The target was a ferritin-like diiron domain-containing protein from unclassified Caudoviricetes.

Target sequence, possibly one domain of the protein: MTIIREYVDRIAEEIQDAKHYAEQYVEYKARGNINWANRYKEMAGDELKHATYLHDMASQQIEELGKVFQPTEEMREKWERSHKEYVEKAAWVRVMMGM

Starting nanobody, numbered sequentially along the chain: QVQLQESGGGLVQAGGSLRLSCAAAGRTSGIYEMGWFRQAPGKEREFVGTMFLSLGSTYYADSVKGRFIISRDNAKNTVYLQMNSLKPEDTAVYYCAAYQIDYSSMDYSDYWGQGTQVTVSS

Modelled complex:
Amino acid sequence: MTIIREYVDRIAEEIQDAKHYAEQYVEYKARGNINWANRYKEMAGDELKHATYLHDMASQQIEELGKVFQPTEEMREKWERSHKEYVEKAAWVRVMMGM
Amino acid sequence: QVQLQESGGGLVQAGGSLRLSCAAAGRTSGIYEMGWFRQAPGKEREFVGTMFLSLGSTYYADSVKGRFIISRDNAKNTVYLQMNSLKPEDTAVYYCAAYQIDYSSMDYSDYWGQGTQVTVSS
Repeated sequence: MTIIREYVDRIAEEIQDAKHYAEQYVEYKARGNINWANRYKEMAGDELKHATYLHDMASQQIEELGKVFQPTEEMREKWERSHKEYVEKAAWVRVMMGM
Repeated sequence: QVQLQESGGGLVQAGGSLRLSCAAAGRTSGIYEMGWFRQAPGKEREFVGTMFLSLGSTYYADSVKGRFIISRDNAKNTVYLQMNSLKPEDTAVYYCAAYQIDYSSMDYSDYWGQGTQVTVSS
């Protein structure tokens, strides 16, 4: 489904952005640049929220589609890869921002 | 606000089992996901596993997959971490986390528990 592909792509973009900003937060915090670190923490939080919202929306739509259609192996694998990427990167971002 | 309380930690021999509990209290509406992290002495906190509460699906770190199982009480607000075939490498403080979305205001919040010690002896 074209819609599922769009969700996968958008989730990947948002969670990667969250990770990049969280990396900048850690770097500026380690340098003692607290004002810049806080800006990046806020930006990372915003991107994490966007990625999480998209992930929740996609998860619910895939569940609803599964009530009507059996997913192809390709679709199932694409979603599983996207889900794994989101979970792992979100977990990393959450740990880093809690520092 | 949400308060998380872990329990069930302790000392156990290698190969043994423990079950951790995480009880959520307060304004728990909208909790999207509850997960487990751990931190061994001198190491960074690491992801263990998580449960997405709407669908009940779970995801685990490779290091615990097949040995650890996340479940929840049907009365809700409590998730469990069943830890089987424990190894000395599993020794850590285990933390529960909860992630809450308020769709009406588009707010996102995370909450962490205080941690519970798990020690696996050889």

Every structure and every change in binding described here was predicted by computation, not measured.

## Design 1: Y99L

The binder's Y99, in CDR3, rested against the target's R94. With leucine in its place, computed binding went up, and this became the working design.

L99 still touched R94. Elsewhere, binder Y32 gained a hydrogen bond to the backbone of target D56, binder D107 made a backbone hydrogen bond to target Y53, and binder F37 reached R94. Binder F52 lost touch with target Y86, and binder Y108 lost its hydrogen bond to R94. The smaller side chain may have let the loops settle differently.

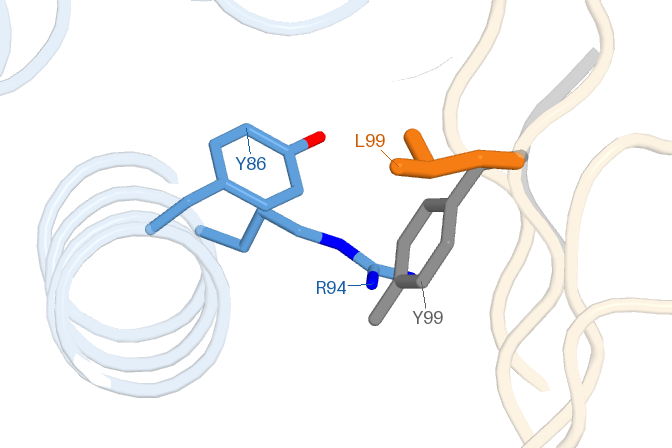
Y99L near target Y86 and R94, with the old side chain in gray, the new one in orange and the target's residues in blue. Throughout, dashed lines are the polar contacts of just the one model drawn; the description keeps to bonds found in a majority of the models.

## Design 2: Y32F

In CDR1, Y32 lay against target T52 and D56, hydrogen bonding to H55 and the backbone of D56. The swap to phenylalanine had a strongly negative predicted effect.

No reliable bound pose emerged. Phenylalanine keeps the ring and lacks only the hydroxyl, which suggests that the tyrosine's hydrogen bonds helped hold the binder in place.

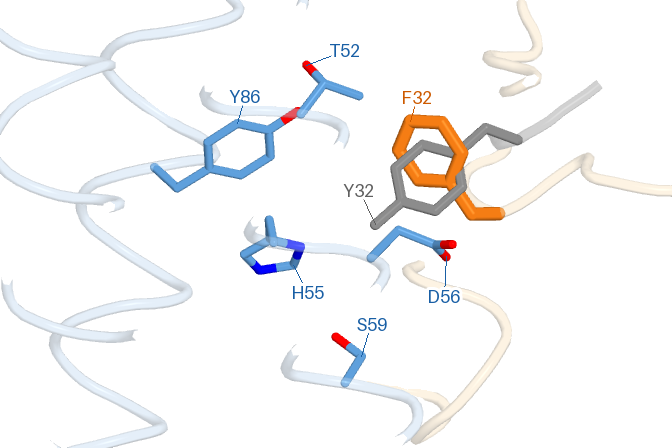
Y32F beside target T52, H55, D56, S59 and Y86.

## Design 3: D110E

The binder's D110, in CDR3, sat against target R94 and formed a salt bridge with it. Glutamate, with the same charge and a slightly longer reach, was heavily disfavored by the calculation.

The complex could not be modelled with confidence. Charge alone was evidently not enough, and the shorter aspartate may have placed its carboxylate better.

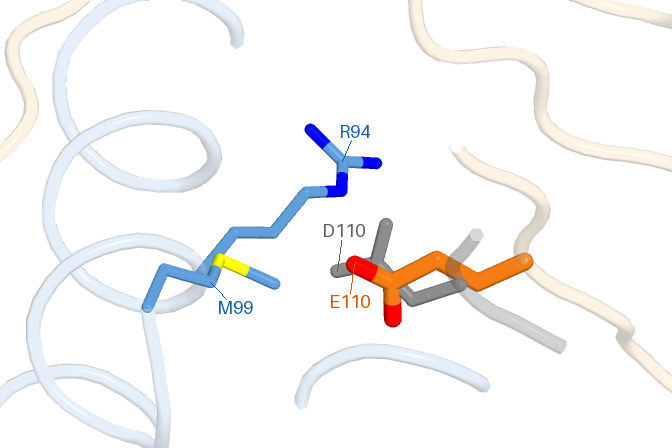
D110E with target R94 and M99.

## Design 4: Y59L

Y59 of CDR2 covered target K84, V87 and E88 and made a hydrogen bond to E88. When it became leucine, computed binding was essentially unchanged, and the swap was not kept.

L59 held on to K84 and V87 but no longer reached E88. Nonpolar contact with the valine and the lysine's hydrocarbon stem seemed sufficient in this design.

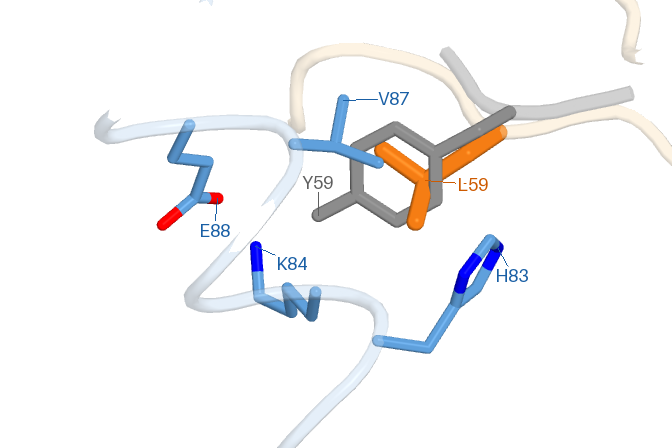
Y59L alongside target H83, K84, V87 and E88.

## Design 5: Y32D

This swap put aspartate in place of binder Y32, the residue touching target T52 and D56 and hydrogen bonding to H55 and the D56 backbone. Computed binding went down sharply.

The prediction gave no dependable pose. Aspartate is probably too short to stand in for tyrosine, and it would also bring a negative charge close to the target's acidic D56.

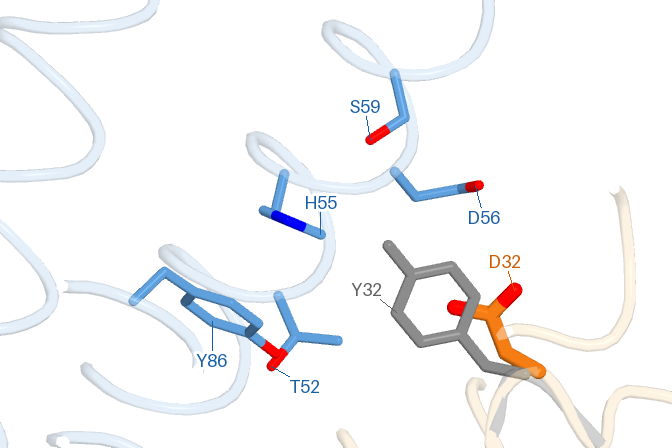
Y32D, laid onto the earlier design's pose, with target T52, H55, D56, S59 and Y86.

## Design 6: Y103G

Y103 in CDR3 leaned on target Y53 and hydrogen bonded to D56. Glycine removed that side chain entirely. The calculation favored the swap, and the working design now carried Y99L/Y103G.

G103 made no consistent contact with the target, and binder L99 slipped away from R94, so the contacts do not explain the gain. One possibility is that glycine, which tolerates unusual backbone angles, relieved strain in the loop.

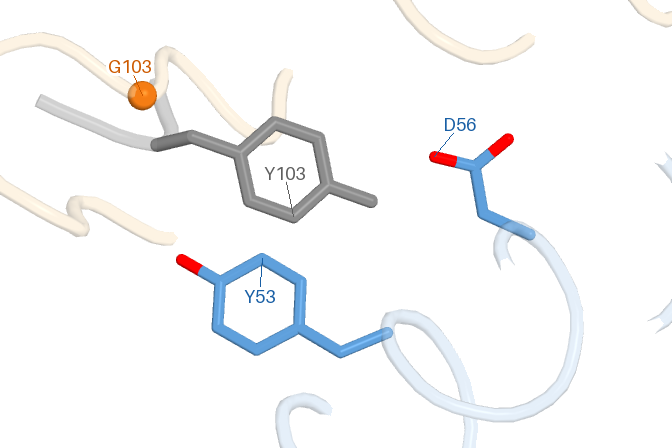
Y103G near target Y53 and D56.

## Design 7: F52L

The binder's F52, in CDR2, was nestled against target H55, H83 and V87. It was replaced with leucine, and the predicted effect was large and negative.

The binder had no convincing placement on the target. Leucine is also hydrophobic, but it probably could not fill a site between histidines and a valine as a broad, flat ring did.

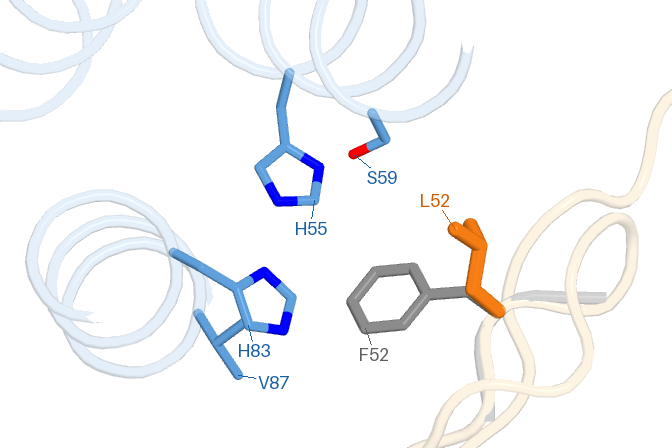
F52L, laid onto the earlier design's pose, among target H55, S59, H83 and V87.

## Design 8: L55P

Further along CDR2, L55 touched target S59 and E63. Proline at this position was disfavored by the calculation and was set aside.

P55 had no lasting contact with the target. Its side chain curls back onto its own backbone, so it likely lacked leucine's reach, and it may also have constrained the loop.

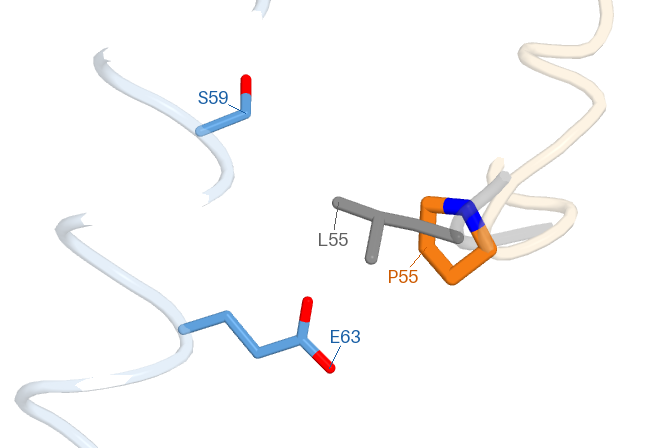
L55P opposite target S59 and E63.

## Design 9: I101F

I101 in CDR3 fitted against target T52, Y53 and D56. Exchanging it for phenylalanine sent computed binding far down.

The resulting pose was too uncertain to interpret. A rigid ring may have been too bulky for the space that isoleucine occupied against this helix.

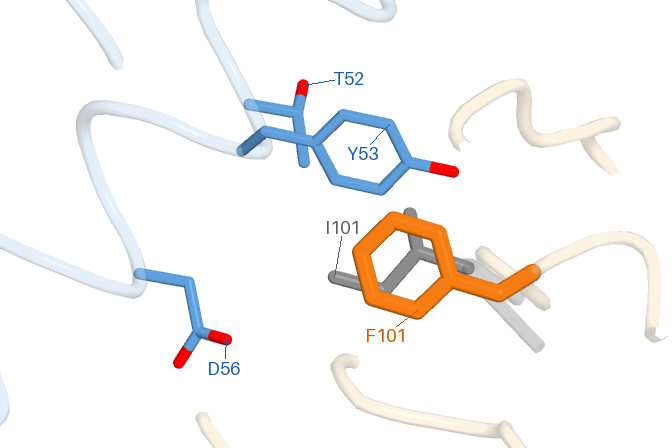
I101F, laid onto the earlier design's pose, with target T52, Y53 and D56.

## Design 10: D110E

Glutamate was tried again at binder position 110, now with G103 present. D110 still had its close contact and salt bridge with target R94. The predicted effect was negative, though less severe than before.

This time E110 kept both interactions, so no missing contact accounted for the drop. The longer, more flexible side chain may have made the same bridge with poorer geometry.

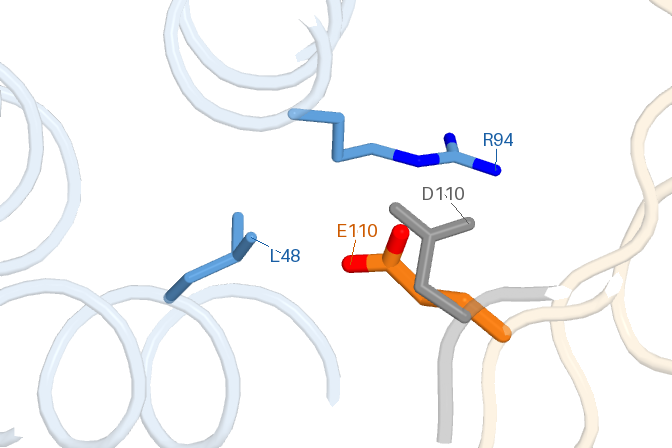
D110E beside target L48 and R94.

## Design 11: L99N

By now the binder's L99 only grazed target T52, Y86 and R94. With asparagine there, computed binding went up, and N99 joined G103 in the working design.

N99 made contact with R94. Binder Y108 settled against target T52, while binder I101 left T52 and binder L55 left target S59. A compact polar amide plausibly suited the neighborhood of a charged arginine better than a loosely packed leucine, although no new hydrogen bond appeared to support this.

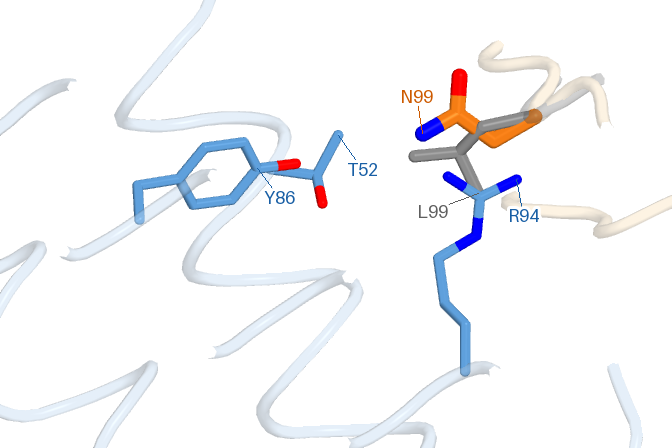
L99N near target T52, Y86 and R94.

## Design 12: Y108A

The CDR3 residue Y108 spread across target L48, K49 and T52. The calculation strongly disfavored trimming it to alanine.

No trustworthy complex was predicted. A methyl group cannot cover the same stretch of helix, so the swap probably removed one of the loop's main supports.

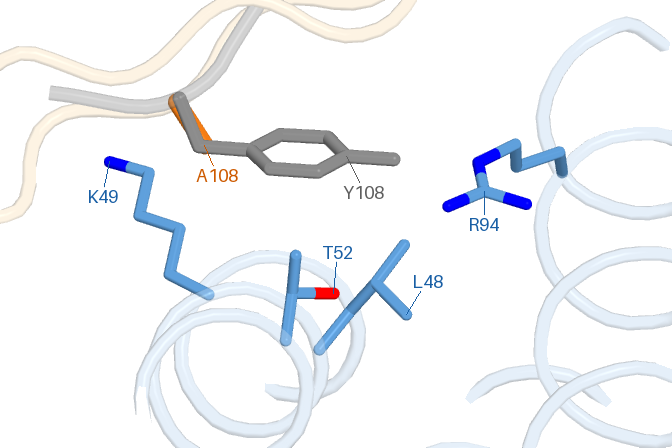
Y108A with target L48, K49, T52 and R94.

## Design 13: D110W

Here tryptophan replaced binder D110, the salt-bridge partner and close neighbor of target R94. Computed binding went down, and aspartate stayed.

W110 still lay against R94, but the salt bridge was gone, as was a backbone hydrogen bond from binder D102 to target Y53. Aromatic rings can pair well with arginine, yet this one apparently did not make up for the well-placed charge.

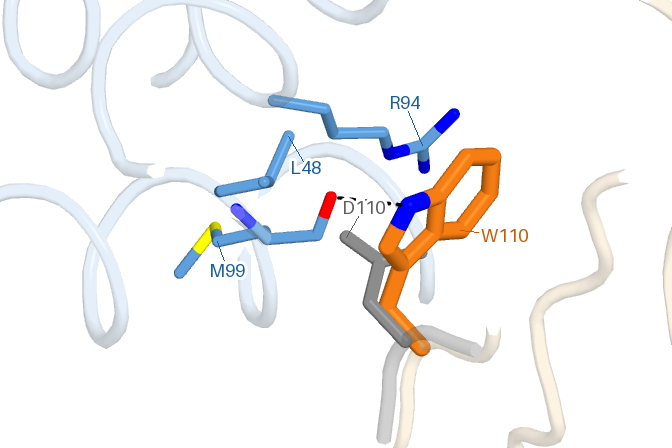
D110W next to target L48, R94 and M99.

## Design 14: I101V

Binder I101, now touching target Y53 and D56, was shortened by one carbon to valine. For so small a swap, the predicted effect was strikingly negative.

V101 kept Y53 but lost D56, while binder L55 regained target S59. Since the larger phenylalanine had also fared badly, the site seemed to need something very close to isoleucine's size and shape.

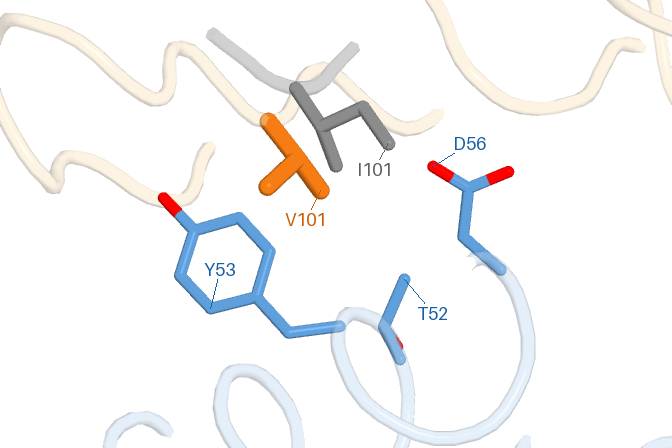
I101V facing target T52, Y53 and D56.

## Design 15: Y32S

Serine took the place of binder Y32, which still lay on target T52 and D56 with hydrogen bonds to H55 and the D56 backbone. Computed binding went down steeply.

S32 merely brushed T52. Binder N99 lost R94, and binder D102 and D107 lost their backbone hydrogen bonds to target Y53. Renewed contacts of binder L55 with target S59 and binder I101 with T52 did not compensate. Together with the phenylalanine and aspartate results, this suggested that the position needed a hydroxyl held out at the end of a ring.

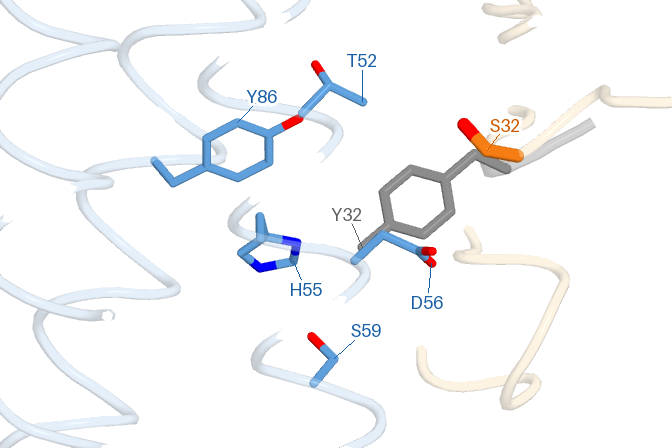
Y32S with target T52, H55, D56, S59 and Y86.

## Design 16: Y59F

Binder Y59 continued to cover target K84, V87 and E88 and to hydrogen bond with E88. The swap to phenylalanine was strongly disfavored by the calculation.

No pose could be assigned with confidence. The missing hydrogen bond is an incomplete explanation, because leucine had lost it too with little effect. Perhaps a ring without its hydroxyl sat poorly beside E88 while the shorter leucine stayed clear, or perhaps the intervening CDR3 swaps mattered.

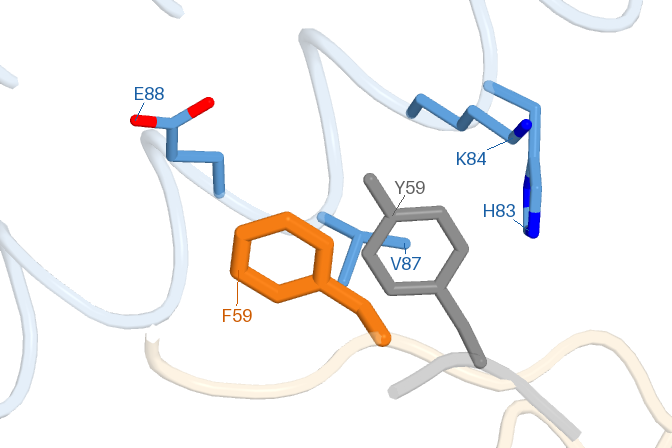
Y59F beside target H83, K84, V87 and E88.

## The final design

The best design overall was design 11, which differed from the start by Y99N/Y103G. Its computed binding was far above that of the starting nanobody, and its interface was predicted with confidence.

Final sequence: QVQLQESGGGLVQAGGSLRLSCAAAGRTSGIYEMGWFRQAPGKEREFVGTMFLSLGSTYYADSVKGRFIISRDNAKNTVYLQMNSLKPEDTAVYYCAANQIDGSSMDYSDYWGQGTQVTVSS

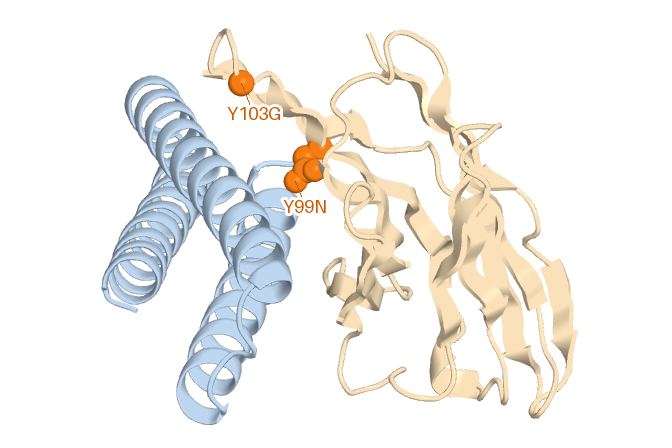
The whole final complex, with the target in pale blue, the binder in pale orange and the side chains that differ from the start as orange spheres.

## What this target wants

The predictions favored a binder with closely fitted side chains on a helical surface. Along the target's stretch from L48 to E63, that meant tyrosine at binder position 32 for both packing and hydrogen bonds, isoleucine at 101 against Y53 and D56, and a large side chain such as Y108 over L48, K49 and T52. Leucine was preferred to proline at binder position 55, and the CDR3 backbone supplied hydrogen bonds to target K49 and Y53.

Along the target's stretch from H83 to V95, the calculation favored an aromatic ring at binder position 52, tyrosine or possibly leucine at 59, and aspartate at 110 to pair with R94. The binder's framework residues F37, R45, F47 and W112 also touched this stretch but were never varied.

The predicted gains came from less bulk in CDR3, with asparagine at 99 and glycine at 103. The swaps to avoid included several that looked conservative: Y32F, F52L, Y59F, I101V and D110E all lowered computed binding. The predictions also argued against short side chains at binder positions 32 and 108, and against large rings at 101 and 110.